# Mutations in a minibinder for a family 2 glycosyltransferase

The target is a glycosyltransferase family 2 protein from Candidatus Gottesmanbacteria bacterium.

Target sequence: MMKDGISIIMPAYNEAGNLERAVTSASAVCRKLHIPFEILIVNDGSSDATGDEAETIAKQFPKVRVIQRPCNIGFGYAFRLGLAEASYSYTTLFPSDNEMKKSSFEDLIRARHKADFISAYMANPLMRTMDRRIISHLFVTLCNLLFHLDLRYYTGPFICKTSLVKQAGLTSDGPTFLAELRIRLIGRGATVLEIPFLFEPRKSGVASVFRGKTIYHTGKILIDLIAEDIRGTLRK

Starting binder: MEDEAFARFARELLRAFRLAYEGRLTLEVAERAIEAARRARRAGASPEETLRRAARYLKGEPDYAYVVRKLQEDEDEEQ

Computed backbone of the complex, before any changes:
């Protein structure tokens, strides 16, 4: 059916200047591990040079493909487009701003056979303010209570069989899809292994640029989960 | 009774988010929202019903307009 290997989906929106480093980082890990791979850059309607840079990278890197969109819809929508084109047996994502440590990405790939869904949780103290830690705790605990799950984290990296991810029936257009995927798959009985991962300290939880994003992302995910009808895919 | 549980969940959730935006979120406030969610989940037949029932009360809560405005402001700035 699908060939053994990793399809790495890389959603991108206004990431000019960041793509090549992300591609190089993800590629280096898969080459080190001697695993067949592809990188699917999904340009979600960027207004900067992101689309042009992605095409240039695809000419230089044979394992890279580009999916161009005319307008921005969202991180989850871009992921679903990449998923539709995924040709290898495992699907993961790698952030286009290169925020994930290569050793954590390597750990994720090495673990791919250990359960149906490999879920990464944040292991370093990226959330330095008390309110960021509390809002994350609230979100995780609410999801566990509402959906009868016992996860440490809902919005981190993952690796999972492509067929299983496609069967999830993801509907979220935004970052909610990370929680939606876990809720749908694990709620239906997929086995899970949770592993630690590290963000690059300089890029996560430090700069003022991320202060509002934590609250926004948590709030947006909760509102989308409230507004989304995922009845048909959750166990009762 | 059961409607009270869903209304309480909506109120405590919005309150927690308002206080987060104001830099005043505490563990005690988060735990109140969690307990309200627990009670609402027990009263609901499913996760979906629990969320749908609670959502009916969101617009009626005093913190709703503030939280929605702040979320929209952050969305506009996310780029």
């Amino acid at each position: 059916m699908m060939k053994d290997g990793i399809s790495i989906i890389m959603p991108a929106y206004n990431e000019a200047g960041n793509l090549e480093r992300a591609v190089t980082s993800a590629s280096a890990v898969c080459r080190k591990l001697h695993i067949p791979f592809e990188i699917l850059i999904v340009n979600d309607g960027s207004s900067d040079a992101t689309g042009d840079e992605a095409e240039t990278i695809a000419k230089q890197f044979p394992k890279v493909r580009v999916i161009q969109r005319p307008c921005n819809i969202g991180f989850g929508y871009a992921f679903r487009l990449g998923l539709a084109e995924a040709s290898y047996s495992y699907t993961t994502l790698f952030p286009s701003d290169n925020e994930m440590k290569k050793s954590s990405f390597e750990d994720l790939i090495r673990a791919r056979h250990k359960a149906d869904f490999i879920s990464a949780y944040m292991a370093n103290p990226l959330m330095r303010t008390m309110d960021r830690r509390i809002i994350s705790h609230l979100f995780v605990t609410l999801c566990n209570l509402l959906f009868h799950l016992d996860l440490r984290y809902y919005t981190g990296p993952f690796i999972c069989k492509t067929s299983l991810v496609k069967q999830a029936g993801l509907t979220s257009d935004g970052p909610t899809f990370l929680a939606e995927l876990r809720i749908r798959l694990i709620g239906r009985g997929a086995t899970v292994l949770e592993i630690p991962f590290l963000f690059e300290p300089r890029k996560s939880g430090v700069a003022s640029v991320f202060r509002g994003k934590t609250i926004y992302h948590t709030g947006k995910i909760l509102i989308d989960l409230i507004a989304e009808d995922i009845r048909g895919t959750l166990r009762k | 009774m059961e409607d009270e549980a869903f209304a309480r969940f909506a109120r405590e959730l919005l309150r927690a988010f308002r206080l987060a935006y104001e830099g005043r979120l505490t563990l005690e406030v988060a735990e109140r929202a969690i307990e309200a969610a627990r009670r609402a989940r027990r009263a609901g037949a499913s996760p979906e019903e629990t969320l749908r029932r609670a959502a009916r009360y969101l617009k009626g809560e005093p913190d709703y307009a503030y939280v929605v405005r702040k979320l929209q402001e952050d969305e506009d700035e996310e780029q």

Every structure and binding change described here is a computational prediction, not an experimental observation.

## Design 1: D74R

We begin with D74R, which is predicted to be severely damaging. In the starting design, our first baseline, D74 in the binder's fourth helix rests against target Y216. With arginine there, the model cannot place the binder reliably. Target K213 is nearby, so turning a negative charge positive may introduce repulsion.

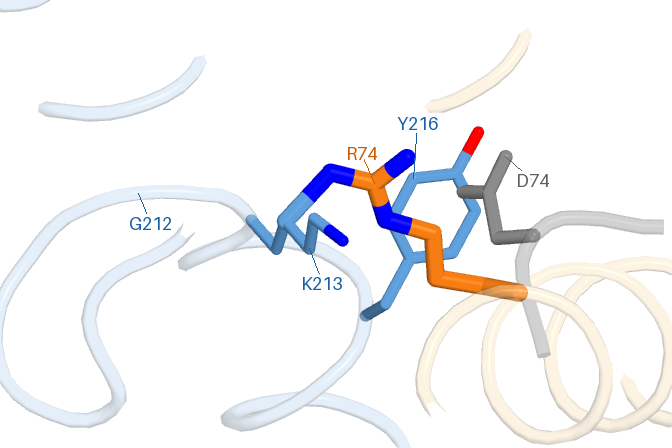
D74R beside target G212, K213 and Y216, with the old side chain gray, the new one orange and target residues blue. The close-ups each come from a single predicted structure, whose polar contacts are dashed; the text goes by what most predictions agree on, which may be fewer bonds.

## Design 2: L25I

L25I outperforms the baseline in silico. Leucine in this binder loop touches target I134 and I135; isoleucine keeps both and adds D131. Binder A20 also gains I135, although binder F17 loses I135 and T218, and binder E48 loses L234. Isoleucine branches closer to the backbone, which may suit this hydrophobic patch. We carry L25I forward.

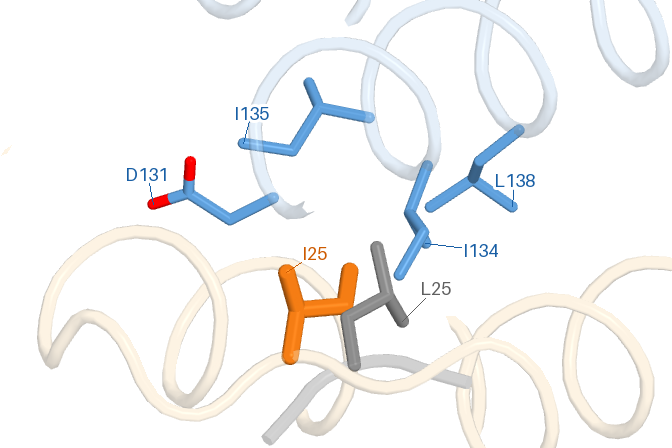
L25I with target D131, I134, I135 and L138.

## Design 3: A54V

A54V is expected to help. Alanine in the binder's third helix has no steady partner on the target, whereas valine reaches I226. Elsewhere, binder F9 picks up L142 and binder F17 regains T218. The extra methyl groups probably fill a small hydrophobic gap. The baseline now carries L25I/A54V.

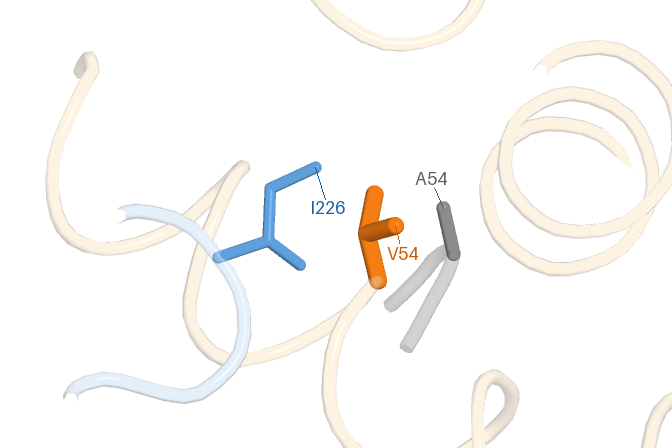
A54V with target I226.

## Design 4: A20V

The same substitution in the first helix, A20V, is expected to hurt badly. Alanine touches target I135 and I215, while valine trades I215 for Y216. Binder F17 and Y21 also lose I215, and F17 loses T218. New contacts near the binder's C-terminus do not compensate. Valine seems too bulky here, displacing the helix from I215, so we keep alanine.

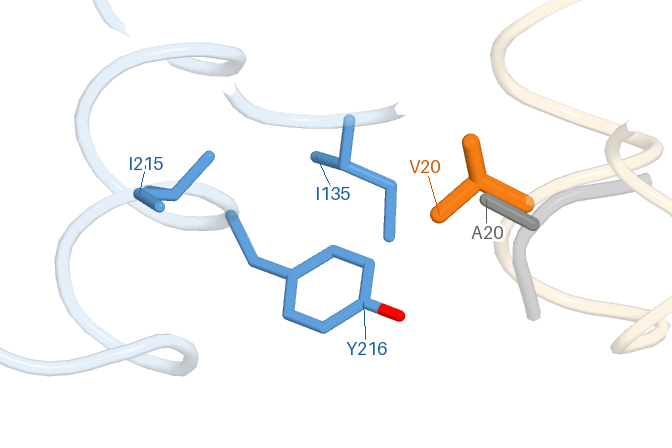
A20V with target I135, I215 and Y216.

## Design 5: E31W

E31W underperforms by a wide margin in silico. Glutamate in the binder's second helix hydrogen-bonds to target H137, but tryptophan finds no lasting contact. Binder F17 also loses I215, and binder P47 loses L146. The large ring apparently gives up a polar interaction with nothing in return, and the baseline stands.

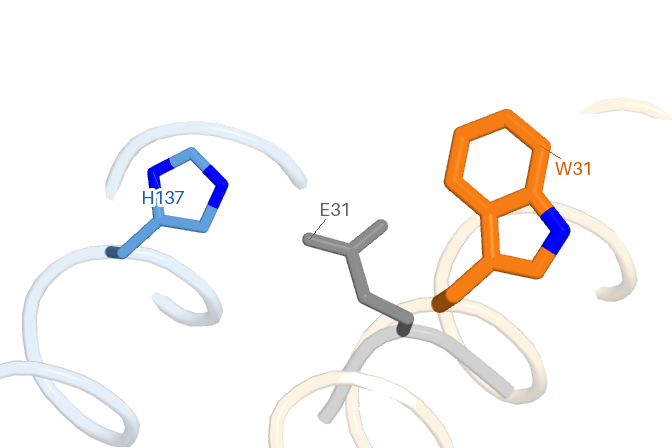
E31W with target H137.

## Design 6: L51M/E75F

The pair L51M/E75F is predicted to be damaging. In the third helix, leucine touches target L146 and F147; methionine keeps F147 but exchanges L146 for L225 and I226. In the fourth, phenylalanine preserves glutamate's contact with target Y216 but cannot form its salt bridge to K220. Binder F17 also loses I215, and binder I25 loses I135. Either mutation could be responsible, and we keep neither.

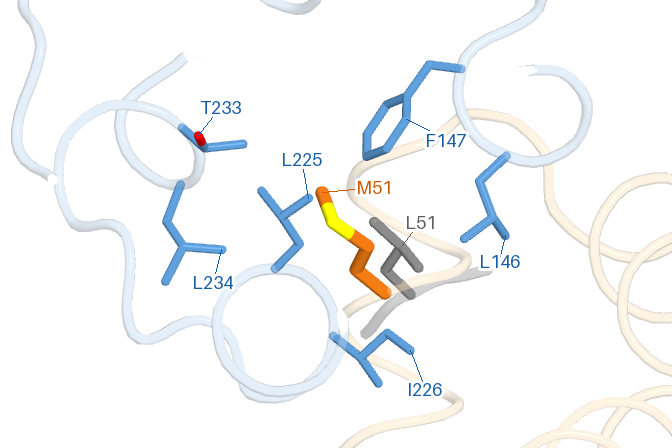
L51M with target L146, F147, L225, I226, T233 and L234.

## Design 7: F17N/R52Y

For F17N/R52Y, the prediction is severe damage. Binder F17, in the first helix, lies against target I215, T218, G219 and L222, while R52 in the third has no steady contact. The variant yields no trustworthy complex and is dropped. Losing the aromatic ring is the likelier cause, though the pairing leaves that unproven.

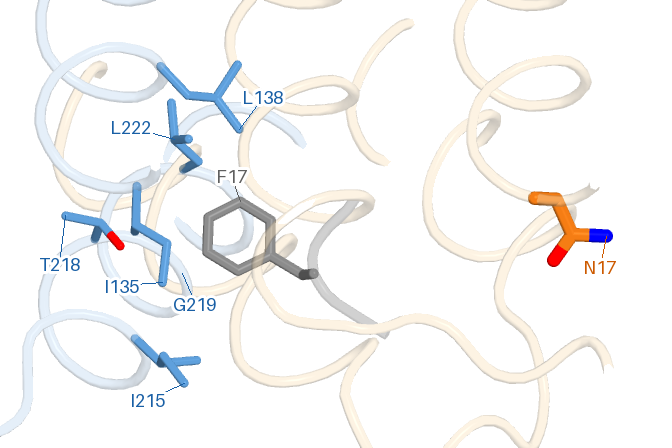
F17N laid onto the baseline's pose, with target I135, L138, I215, T218, G219 and L222.

## Design 8: L13K/A55V

L13K/A55V is expected to hurt greatly. Binder L13, in the first helix, only grazes target L142, L222 and I226, and A55 in the third touches I226. After mutation, the binder's placement is uncertain. Lysine may bring a charge into hydrophobic surroundings, or valine may crowd I226. The baseline stays.

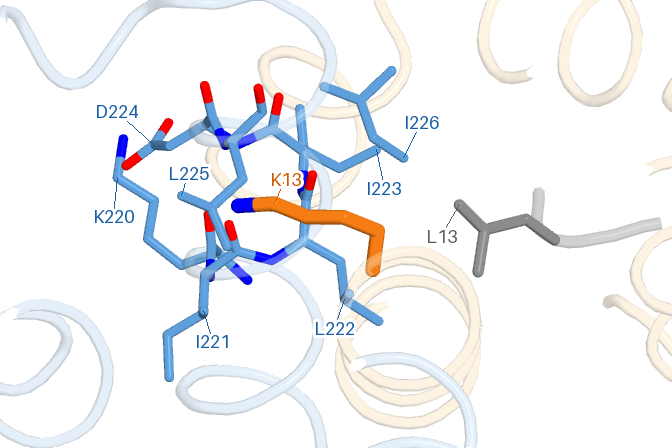
L13K laid onto the baseline's pose, with the target stretch from K220 to I226, including L222.

## Design 9: A55Y/E75I

In silico, A55Y/E75I falls far below the baseline. Tyrosine keeps alanine's contact with target I226 and adds I230. Binder L51 gains D229, but binder L58 loses I226. Isoleucine at binder position 75 still touches Y216 and K220, without the salt bridge. That bridge is missing in both designs that replace E75, which suggests it matters, although neither isolates it. We discard the pair.

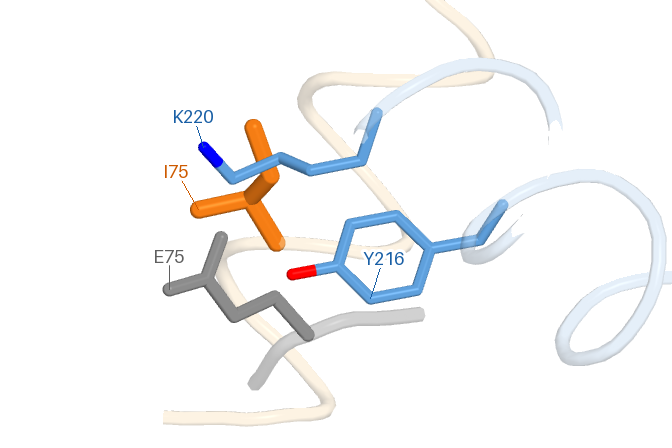
E75I with target Y216 and K220.

## Design 10: T26V

T26V is predicted to be highly damaging. Threonine in this binder loop only brushes target I134, yet with valine the model settles on no dependable arrangement. The contacts do not explain this. Perhaps the hydroxyl supports the start of the binder's second helix. Threonine stays.

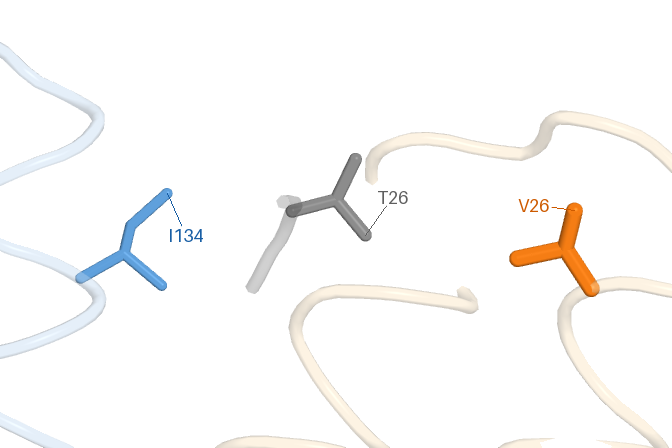
T26V laid onto the baseline's pose, with target I134.

## Design 11: L13M/I34H

Together, L13M/I34H underperform severely in silico. Binder L13 lightly touches target L142, L222 and I226, while I34 in the second helix sits against L138 and T141. No convincing complex emerges, and we keep neither mutation. Methionine remains hydrophobic, so the more polar histidine is the stronger suspect, but we cannot separate their effects.

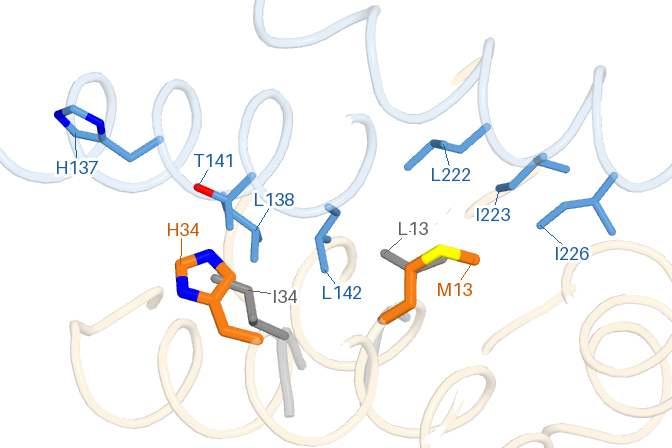
L13M/I34H with target H137, L138, T141, L142, L222, I223 and I226.

## Design 12: I34N

On its own, I34N is expected to hurt badly. Isoleucine covers target L138 and T141, and with asparagine the binder's position becomes unreliable. Changing this residue alone is therefore enough to unsettle the model. Together with the histidine design, this suggests a need for a hydrophobic side chain, and we retain I34.

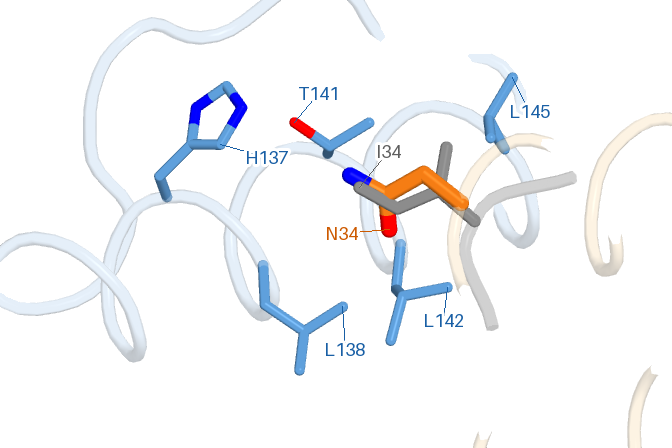
I34N with target H137, L138, T141, L142 and L145.

## Design 13: A55S

The predicted damage from A55S is large. Alanine's contact with target I226 fades to a faint touch, and a new contact between binder E48 and target R231 does not make up for it. A hydroxyl probably suits this nonpolar spot poorly. Valine and tyrosine also fare badly here, though only in pairs, so small, nonpolar alanine looks safest and stays.

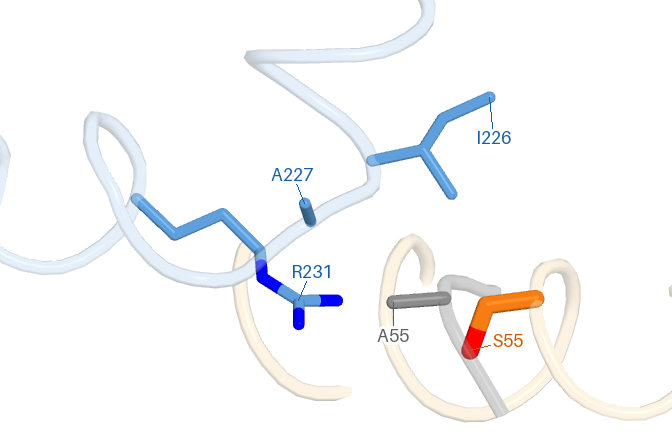
A55S with target I226, A227 and R231.

## Design 14: F17T/I25K

F17T/I25K is predicted to be strongly damaging. Threonine removes the ring that meets target I215, T218, G219 and L222. Lysine replaces the isoleucine that meets D131, I134 and I135. The model finds no credible binding arrangement, plausibly because neighboring hydrophobic anchors disappear together. We cannot divide the blame, and the baseline holds.

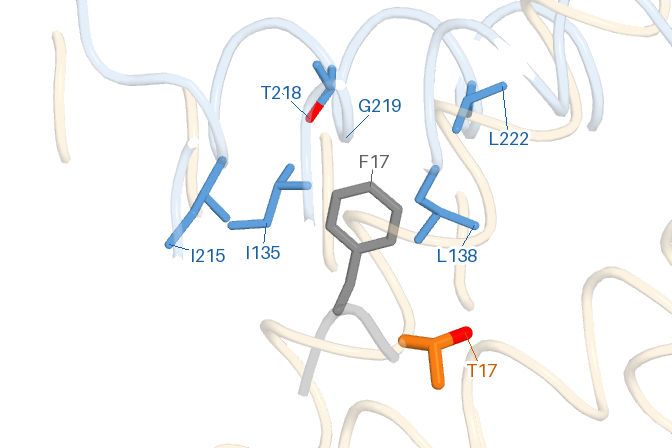
F17T laid onto the baseline's pose, with target I135, L138, I215, T218, G219 and L222.

## Design 15: F17Y/A45P

F17Y/A45P is predicted to be advantageous. Tyrosine keeps phenylalanine's contacts with target I215, T218, G219 and L222, adds I135, and hydrogen-bonds to T218. Unlike asparagine or threonine, it offers a polar group while preserving the ring.

Binder position 45, in a loop, has no steady target contact before or after, though nearby binder P47 loses L146. Proline might stiffen the loop, so we cannot credit tyrosine alone. Both mutations join the baseline.

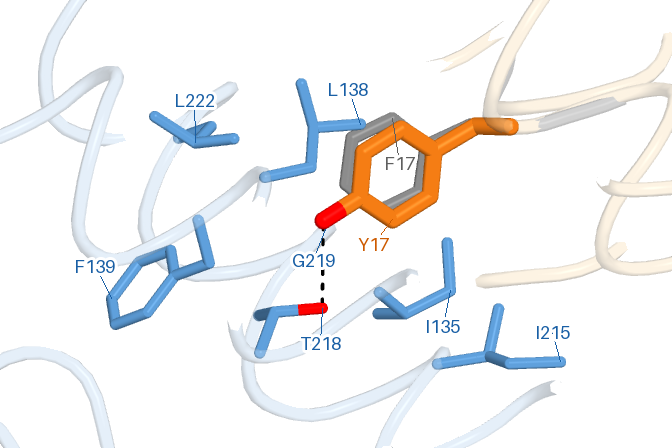
F17Y with target I135, L138, F139, I215, T218, G219 and L222.

## Design 16: L58F

L58F is predicted to be tolerated, performing about as well as the baseline. Leucine in the binder's third helix touches target I226; phenylalanine also reaches I223 and A227. Meanwhile, binder A30 loses L138. The gains and the loss may cancel, and we keep leucine.

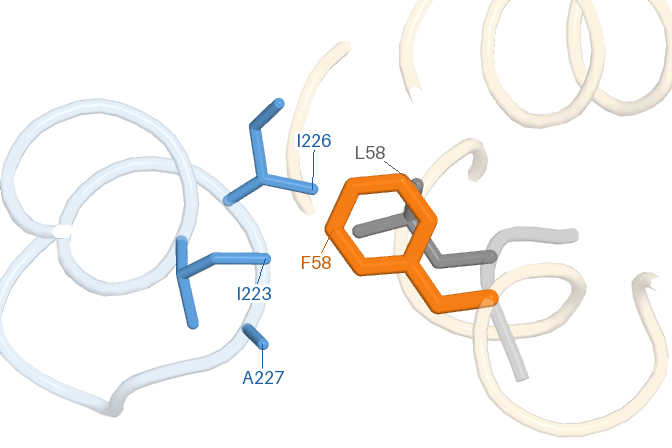
L58F with target I223, I226 and A227.

## The resulting binder

The best design carries F17Y/L25I/A45P/A54V. It far outperforms the starting binder in silico, and its interface is modelled with confidence.

Final binder: MEDEAFARFARELLRAYRLAYEGRITLEVAERAIEAARRARRAGPSPEETLRRVARYLKGEPDYAYVVRKLQEDEDEEQ

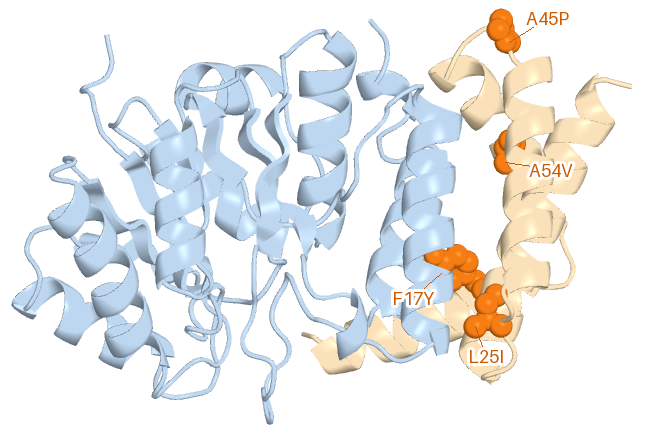
The whole final complex, with the target pale blue, the binder pale orange and side chains that differ from the start as orange spheres.

## What this target wants

The predictions favor closely fitted hydrophobic side chains along the target's helices. Binder position 17 appears to need an aromatic ring against target I215, T218, G219 and L222, and tyrosine adds a hydrogen bond to T218. Isoleucine suits binder position 25, beside target I134 and I135, and position 34, against L138 and T141. Binder F9 and L51 cover the patch formed by target L142, L146 and F147.

Size matters as well. Around target I226, the model favors valine at binder position 54, alanine at 55, and either leucine or phenylalanine at 58. Near target I215, binder position 20 does best staying small.

Around this core, the predictions favor keeping the acidic residues: binder D74 and E75 pair with target K213 and K220 beside Y216, and binder E31 can hydrogen-bond to H137. Binder L13 and T26 are worth retaining despite their light contacts, although L13 is only changed in pairs.

The models argue against reversing the charge at binder position 74, putting polar side chains at 34 or 55, and adding bulk at 20 or 31. A larger side chain is expected to help only where there is room for it and the surrounding interactions largely survive.